The target is the non-LEE-encoded effector NleG of Escherichia coli: MLRNRILSALPGMGGRNSLQEKISECAFTVDIEKLQCPITLEQPEKGIFVKNSDGSDVCTLFDAAAFSRLTGEDLPHPLTREPITSSMIVSQEQCIYDQAKGNFVIK

The starting nanobody, numbered sequentially along its chain, is: QVQLQESGGGLVEAGGSLRLSCLGSGLTGPLNAMGWFRQAPGKEREFVASIDRDGKLTNYADSVKGRFTISRDNAKNTVYLQMSSLKPEDTAVYYCAGRRGYGANVWGQGTQVTVSS

The two are predicted to dock like this:
């Protein structure tokens, strides 16, 4: 009985960790050539798709470790300069390449 | 049209130092991330260092950590690579790269760095 109350009484411990948890959930092994991360300027081995803004359906591929560092430093989205929210982090399955836009988009 | 031009390469003794510069032209504002890559003869191009638009987030290859420092001056549209404690293994053509936005990287033509033993 007391265990449940104690564990639930630790507010704020998950705040900054919610972005890190979402990054971990959505990171994937990249097998698509010629996609460079805007942070590292390299094709990532482990990648993550991030929406360009909270209301955008255009996604950018980032190196997962570099993106994790960026969010840990509380820095804005590198291309749009907007605050990063967990809803901007999406799974690989949610994205598809749109040849007309030359970009990834939400399905 | 954006162009990147490297300078500052040359011959240096092992243990020495060298500073590379990369000047961007044809810009309407600062590039997003900028960085340095290198290619030794017979090897593939490898990442050296990158720096974000504001100069707050830097990344380095393990082989150069603690010896190389990347910096940028957005007023001059220039990125620098300060190289210290140089080793013969650092001998390569060094390429500047920049990211304008969503598109592909922009590349310079490279500058030769040769470290004698």
């Amino acid at each position: 009985m007391l265990r449940n109350r104690i564990l639930s009484a630790l507010p704020g411990m998950g705040g900054r960790n919610s972005l890190q948890e979402k990054i971990s959930e959505c990171a994937f092994t990249v097998d698509i050539e010629k996609l460079q991360c805007p942070i590292t300027l390299e094709q990532p081995e482990k990648g993550i798709f991030v929406k360009n803004s909270d209301g955008s359906d255009v996604c950018t591929l980032f190196d997962a470790a570099a993106f994790s560092r960026l969010t840990g430093e509380d820095l804005p989205h590198p291309l749009t300069r907007e605050p990063i929210t967990s809803s901007m982090i999406v799974s690989q399955e949610q994205c598809i390449y749109d040849q007309a836009k030359g970009n990834f988009v939400i399905k | 049209q954006v162009q990147l031009q490297e300078s500052g390469g040359g011959l240096v003794e092992a243990g020495g130092s060298l500073r590379l510069s990369c000047l961007g032209s044809g810009l309407t504002g600062p590039l997003n991330a900028m960085g340095w890559f290198r290619q030794a003869p017979g090897k593939e191009r490898e990442f050296v260092a990158s720096i974000d638009r504001d100069g707050k987030l830097t990344n380095y290859a393990d082989s150069v950590k603690g010896r190389f420092t990347i910096s940028r001056d957005n007023a001059k549209n220039t990125v620098y690579l300060q190289m210290s404690s140089l080793k013969p293994e650092d001998t390569a053509v060094y390429y500047c790269a920049g990211r304008r936005g969503y598109g592909a990287n922009v590349w310079g033509q490279g500058t030769q760095v040769t470290v004698s033993s």

All structures here are modelled, and every effect on binding is a prediction that no experiment has tested.

In the first trial, Gly103Tyr/Asn105Ile, the predicted interaction suffers greatly relative to the starting design, which serves as the initial reference. In the binder's CDR3, Gly103 has no steady partner, while Asn105 lies against target Gln36 and Leu41 and hydrogen-bonds to the Leu41 backbone. An isoleucine side chain cannot make that bond, but the variant has no reliable pose, and neither mutation can be blamed alone.

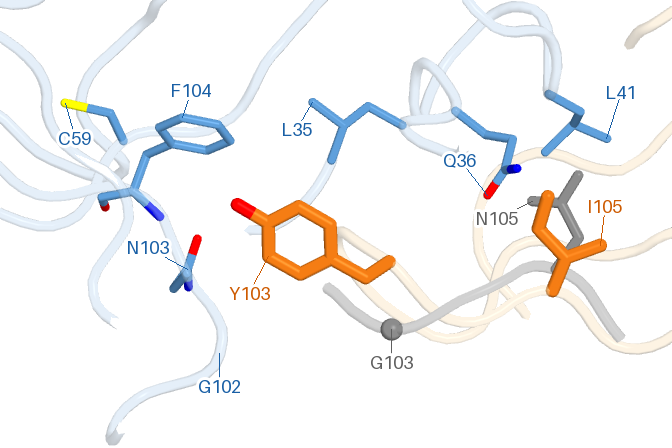
Gly103Tyr/Asn105Ile is overlaid on the reference pose near target Gln36 and Leu41, with old side chains gray, new ones orange and target residues blue. In every panel, a dashed line is a polar contact in that particular model; the text follows the consensus of the predictions, so the two can differ.

The Asn32His/Tyr102Arg variant is predicted to be a far weaker binder than the reference. Both original residues only graze the target, Asn32 in CDR1 at Pro78 and Leu79, and Tyr102 in CDR3 at Thr60, Leu79 and Asn103. Such light contacts do not explain why the variant cannot be placed with confidence.

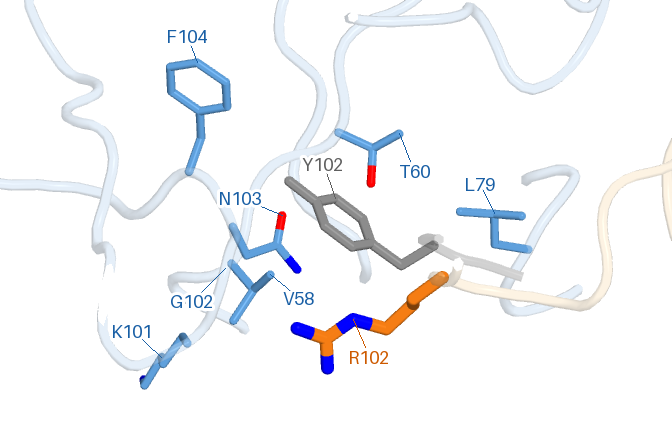
Tyr102Arg is overlaid on the reference pose near target Thr60, Leu79 and Asn103.

Against the reference, Ser50Leu/Ala104Leu loses heavily on predicted affinity. Ser50 in CDR2 hydrogen-bonds to the backbone of target Ile39 and rests on Thr40, whereas binder Ala104 merely brushes target Gln36. No convincing complex forms, perhaps because leucine is too bulky for the serine's place and lacks its hydroxyl.

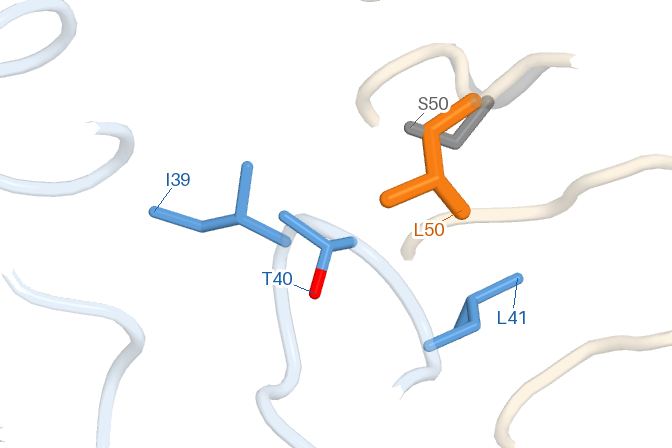
Ser50Leu is overlaid on the reference pose beside target Ile39, Thr40 and Leu41.

With Ser50Val/Arg53Glu, the binder is expected to bind much less tightly. Arg53 in CDR2 sits near the like charge of target Arg81, so glutamate should in principle suit it. Valine, however, removes the hydroxyl at position 50, which may outweigh any such gain, although the pose is too uncertain to tell.

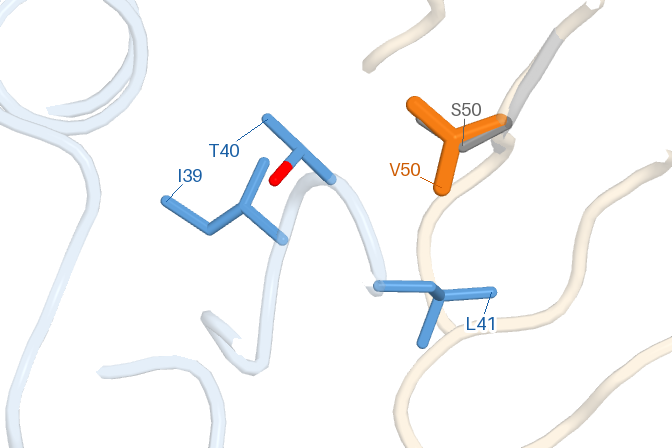
Ser50Val is superimposed on the reference pose beside target Ile39, Thr40 and Leu41.

Met34Ile/Tyr102Thr probably leaves the binder holding the target far less tightly, with no dependable modelled pose. Met34 in CDR1 scarcely reaches target Leu41, and binder Tyr102 is similarly peripheral. The contacts offer no explanation, though two new β-branched residues could alter the binder's own conformation.

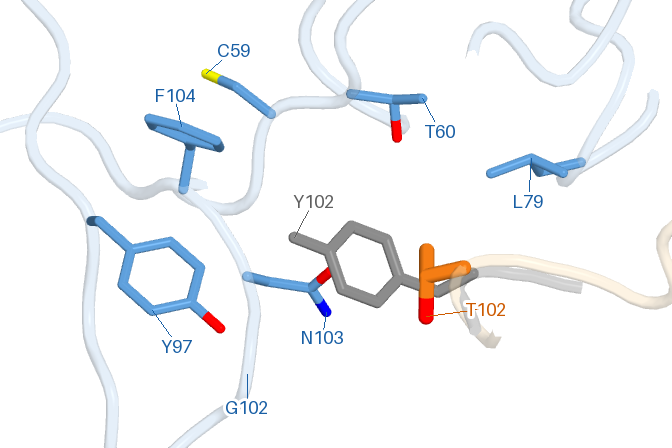
Tyr102Thr is shown with target Thr60, Leu79 and Asn103.

The predicted interaction between the target and the Asp52Tyr/Gly103Tyr variant benefits, making this the new reference. Asp52 in CDR2 has no steady contact, but Tyr52 lies against target Ile39, Leu70 and Pro78 and hydrogen-bonds to Arg81. Binder Tyr103 finds no lasting partner, so an aromatic ring covering that hydrophobic patch is the likelier cause, though the trial does not isolate it.

Neighbouring contacts shift as well. Binder Ser50 moves its hydrogen bond from the backbone of target Ile39 to that of Thr40, binder Asn32 gains one to the backbone of target Pro78, and binder Arg53 settles against target Arg81. Binder Asp54 loses its salt bridge to that arginine, and framework Phe37 parts from target Glu42.

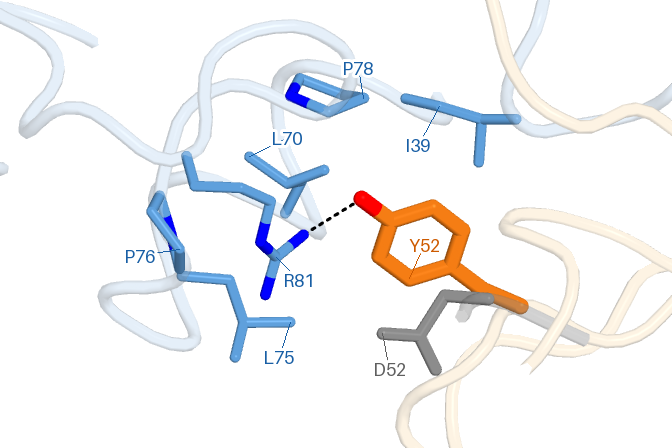
Asp52Tyr is shown among target Ile39, Leu70, Pro78 and Arg81.

The Arg53Glu/Asp54Asn variant is a stronger predicted binder than the reference, and both mutations are carried forward. Glu53 forms a salt bridge with target Arg81, while Asn54 keeps the aspartate's contact with target Leu75. Turning repulsion into attraction plausibly accounts for the gain, even though binder Tyr52 gives up its hydrogen bond to the same arginine.

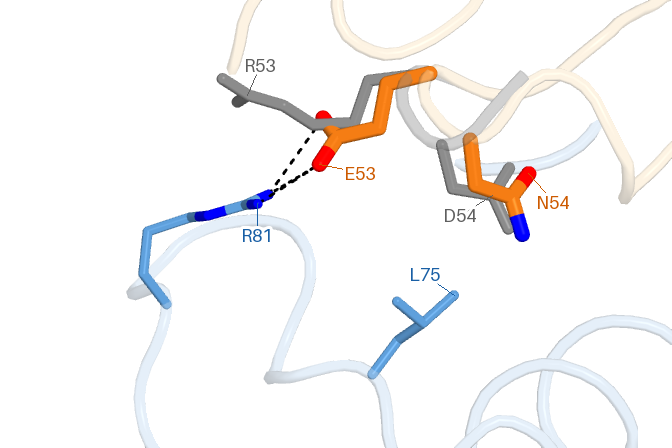
Arg53Glu/Asp54Asn is shown with target Leu75 and Arg81.

Against this reference, Gly35Asp loses by a wide margin on computed affinity. Gly35 in CDR1 lies just within reach of target Leu41, and the variant finds no settled pose. A charged side chain is probably hard to accommodate here, whether beside that leucine or within the binder itself.

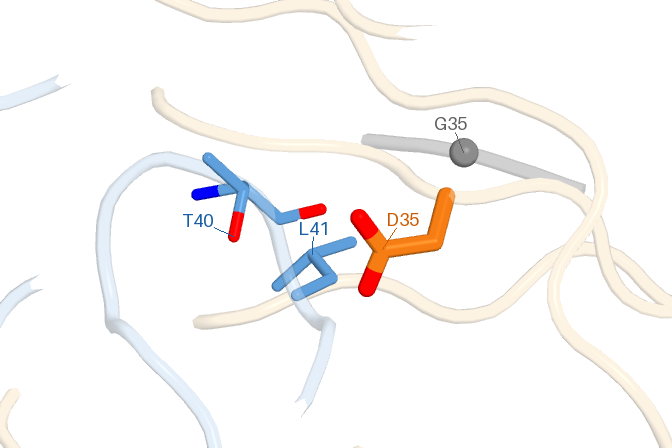
Gly35Asp is overlaid on the reference pose near target Thr40 and Leu41.

With Tyr52Asp/Asn105Lys, binding is expected to be much weaker, and the pose becomes unreliable. The reversion removes the ring that covers target Ile39, Leu70, Leu75 and Pro78, while lysine replaces an asparagine now hydrogen-bonded to target Gln36. Lost hydrophobic packing is a likely contributor.

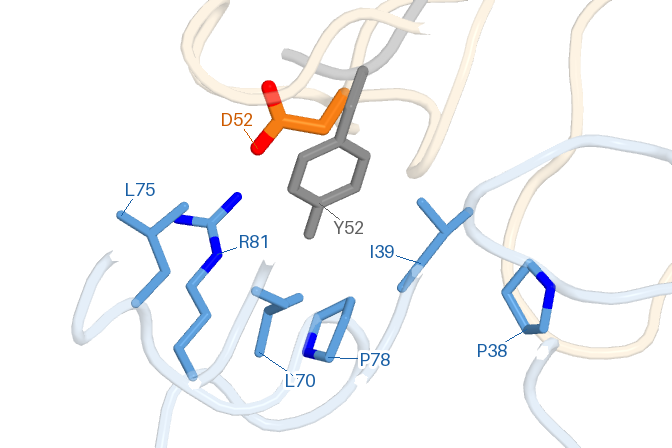
Tyr52Asp is shown among target Ile39, Leu70, Leu75 and Pro78.

Gly35Trp/Glu53Lys is predicted to leave the binder far more loosely bound, without a well-defined complex. Tryptophan adds great bulk near target Leu41, and lysine replaces the salt bridge to target Arg81 with a like charge. Either crowding or repulsion could be responsible.

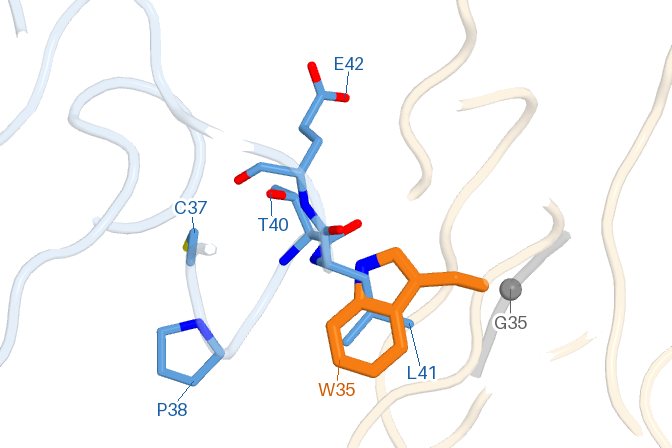
Gly35Trp is superimposed on the reference pose near target Thr40, Leu41 and Glu42.

The modelled interaction with the Gly35Lys/Tyr52Ala variant suffers severely, and no trustworthy pose emerges. Alanine is presumably too short to span the target patch that Tyr52 covers, while lysine brings length and charge near target Leu41. Their effects cannot be separated.

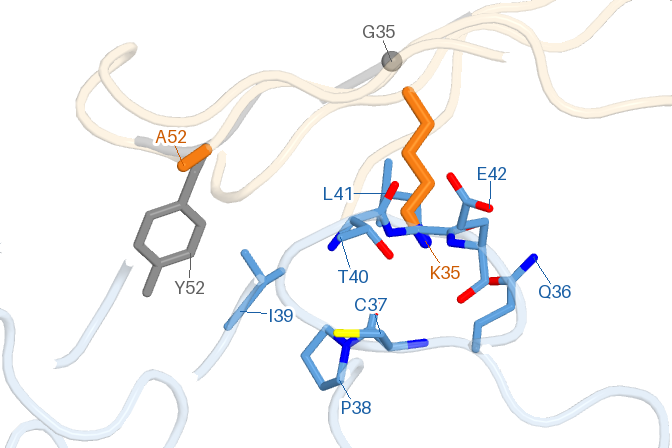
Gly35Lys/Tyr52Ala is overlaid on the reference pose along target residues Gln36 to Glu42.

The Ser50Asn variant is a weaker predicted binder than the reference. Asn50 preserves both the packing against target Thr40 and the hydrogen bond to its backbone, but loses the serine's contact with target Leu41. This single mutation suggests that hydrogen bonding is not sufficient here and that small size also matters.

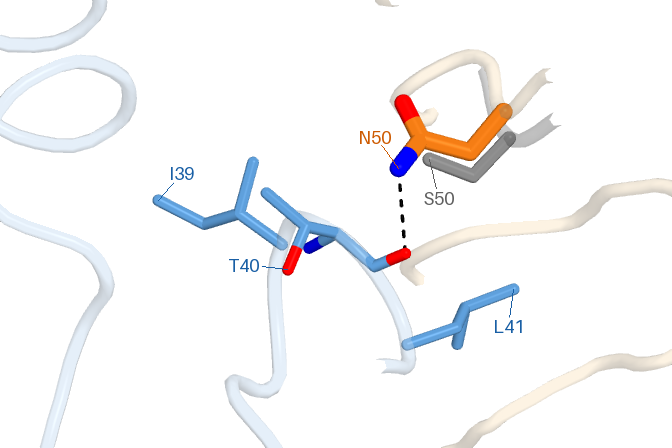
Ser50Asn is shown beside target Ile39, Thr40 and Leu41.

Against the reference, Tyr52Phe/Gly101Asp loses heavily on predicted affinity. Phe52 still meets target Ile39, Leu70 and Pro78 but no longer Leu75, while CDR3 position 101 skims target Leu79 before and after. These modest changes hardly explain so large a loss, which may reflect the missing hydroxyl, a charge beside leucine, or a loop that needs glycine's flexibility.

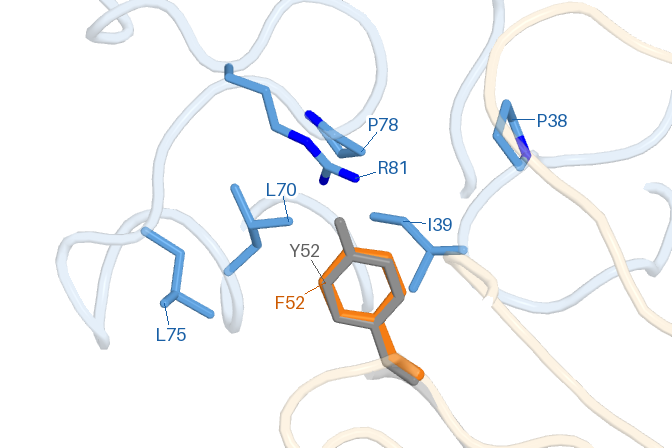
Tyr52Phe is shown among target Ile39, Leu70, Leu75 and Pro78.

With Asn105Ile, the binder is expected to bind more tightly, and the variant becomes the reference. A hydrogen bond to target Gln36 gives way to packing against both Gln36 and Leu41, which probably buries more nonpolar surface. The binder now carries both mutations of the first trial, so their effect appears to depend on context, here the remodelled CDR2.

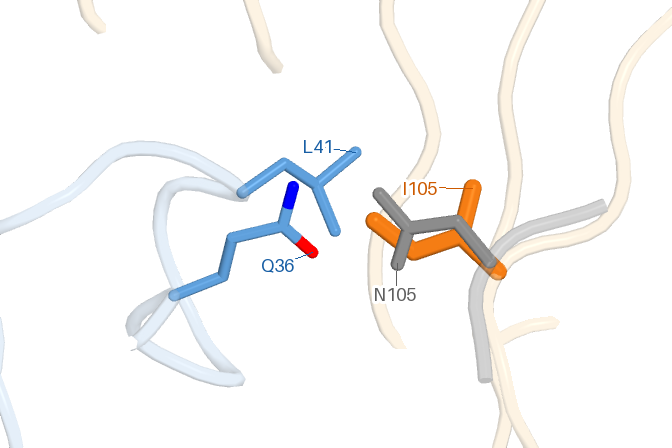
Asn105Ile is shown with target Gln36 and Leu41.

Asn59Gly/Tyr102Gly probably leaves the modelled binding about as tight as before. Position 59 in CDR2 loses its hydrogen bond to target Glu42, and position 102 largely withdraws from target Leu79, against which the tyrosine now rests. A new hydrogen bond from binder Arg99 to the backbone of target Gln36 may compensate. Neither mutation is retained.

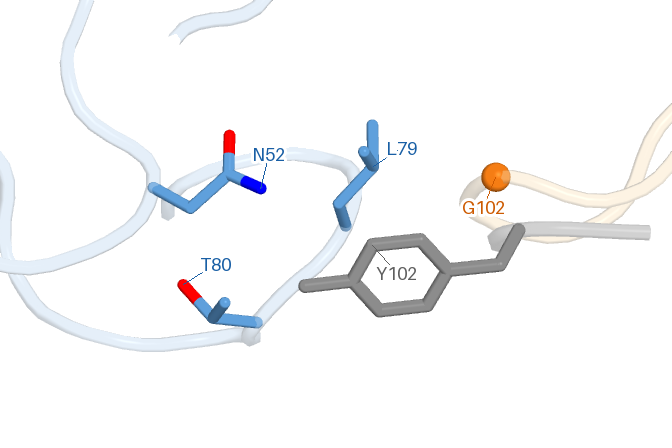
Tyr102Gly is shown near target Asn52, Leu79 and Thr80.

The predicted interaction is essentially unaffected by Ile105Thr, and the reference keeps isoleucine. Threonine exchanges packing against target Gln36 and Leu41 for a hydrogen bond to Gln36. Since asparagine also makes such a bond yet does less well than isoleucine, a β-branched shape may count for more than hydrophobicity alone.

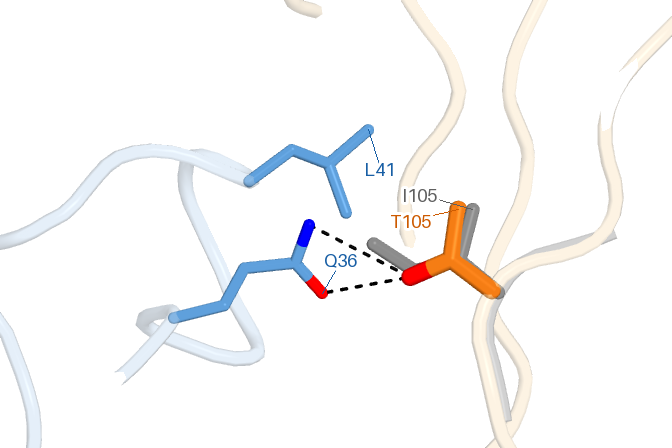
Ile105Thr is shown with target Gln36 and Leu41.

The Leu57Asp/Tyr102Asn variant is computed to be a far weaker binder than the reference, with no credible pose. Leu57 in CDR2 nestles against target Arg69, Leu70 and Leu75, and binder Tyr102 against target Leu79. Because an earlier variant tolerates losing that tyrosine, suspicion falls mainly on the carboxylate introduced beside two target leucines.

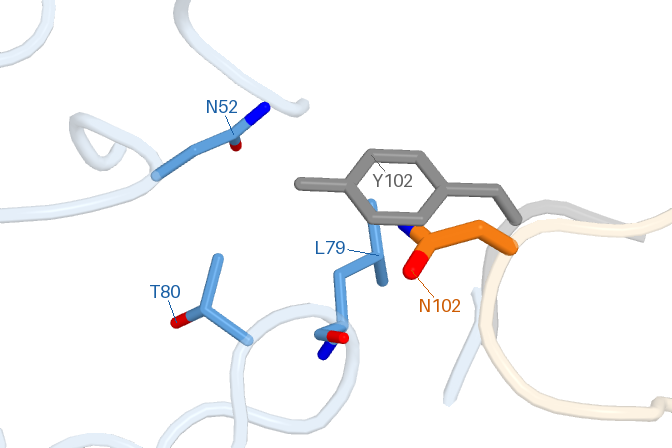
Tyr102Asn is overlaid on the reference pose near target Asn52, Leu79 and Thr80.

Against the reference, Ser50Asp/Asn59Ile falls far behind on predicted affinity and cannot be positioned reliably. Aspartate puts a charge where serine bonds to the backbone of target Thr40, and isoleucine cannot keep the hydrogen bond to target Glu42. The earlier tolerance of glycine at binder position 59 points toward position 50, although isoleucine's bulk may also contribute.

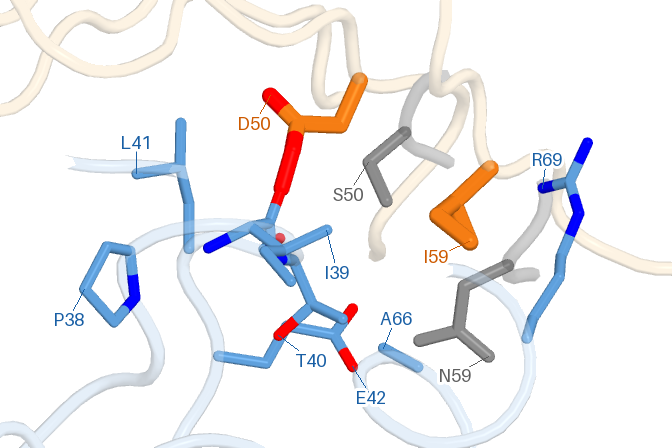
Ser50Asp/Asn59Ile is shown with target Thr40, Leu41, Glu42 and Arg69.

The best design overall carries Asp52Tyr/Arg53Glu/Asp54Asn/Gly103Tyr/Asn105Ile and is predicted to bind far better than the starting nanobody, through a confidently modelled interface. Its sequence is: QVQLQESGGGLVEAGGSLRLSCLGSGLTGPLNAMGWFRQAPGKEREFVASIYENGKLTNYADSVKGRFTISRDNAKNTVYLQMSSLKPEDTAVYYCAGRRGYYAIVWGQGTQVTVSS

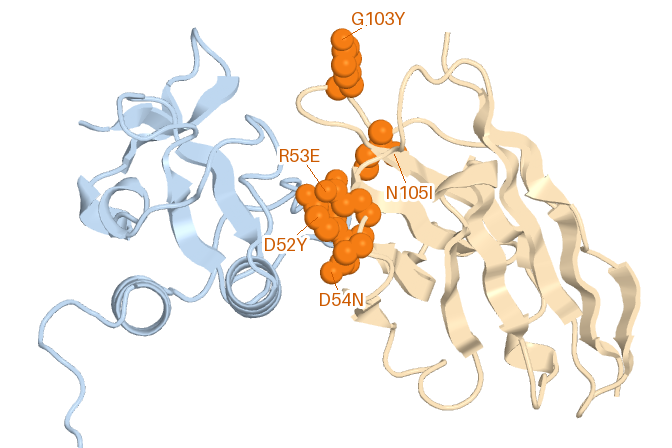
The whole final complex shows the target in pale blue and the binder in pale orange, with side chains that differ from the start as orange spheres.

The predictions favor a binder anchored through CDR2, with tyrosine at 52 over target Ile39, Leu70, Leu75 and Pro78, leucine at 57 against target Arg69, Leu70 and Leu75, and glutamate at 53 opposite target Arg81. A small serine at 50 suits the backbone of target Thr40. Binder Lys56 and Thr58 add backbone hydrogen bonds to target Arg69, and the lysine pairs with target Glu73. Binder Ala33, Phe37 and Arg99 gather around target Leu41, joined by isoleucine at 105, where threonine serves about equally well.

The side chains at binder positions 59 and 102 appear dispensable, at least when removed together. The predictions disfavor designs that enlarge or charge Ser50 or Gly35, replace Tyr52, or put a charge at Leu57, although much of that evidence comes from paired mutations.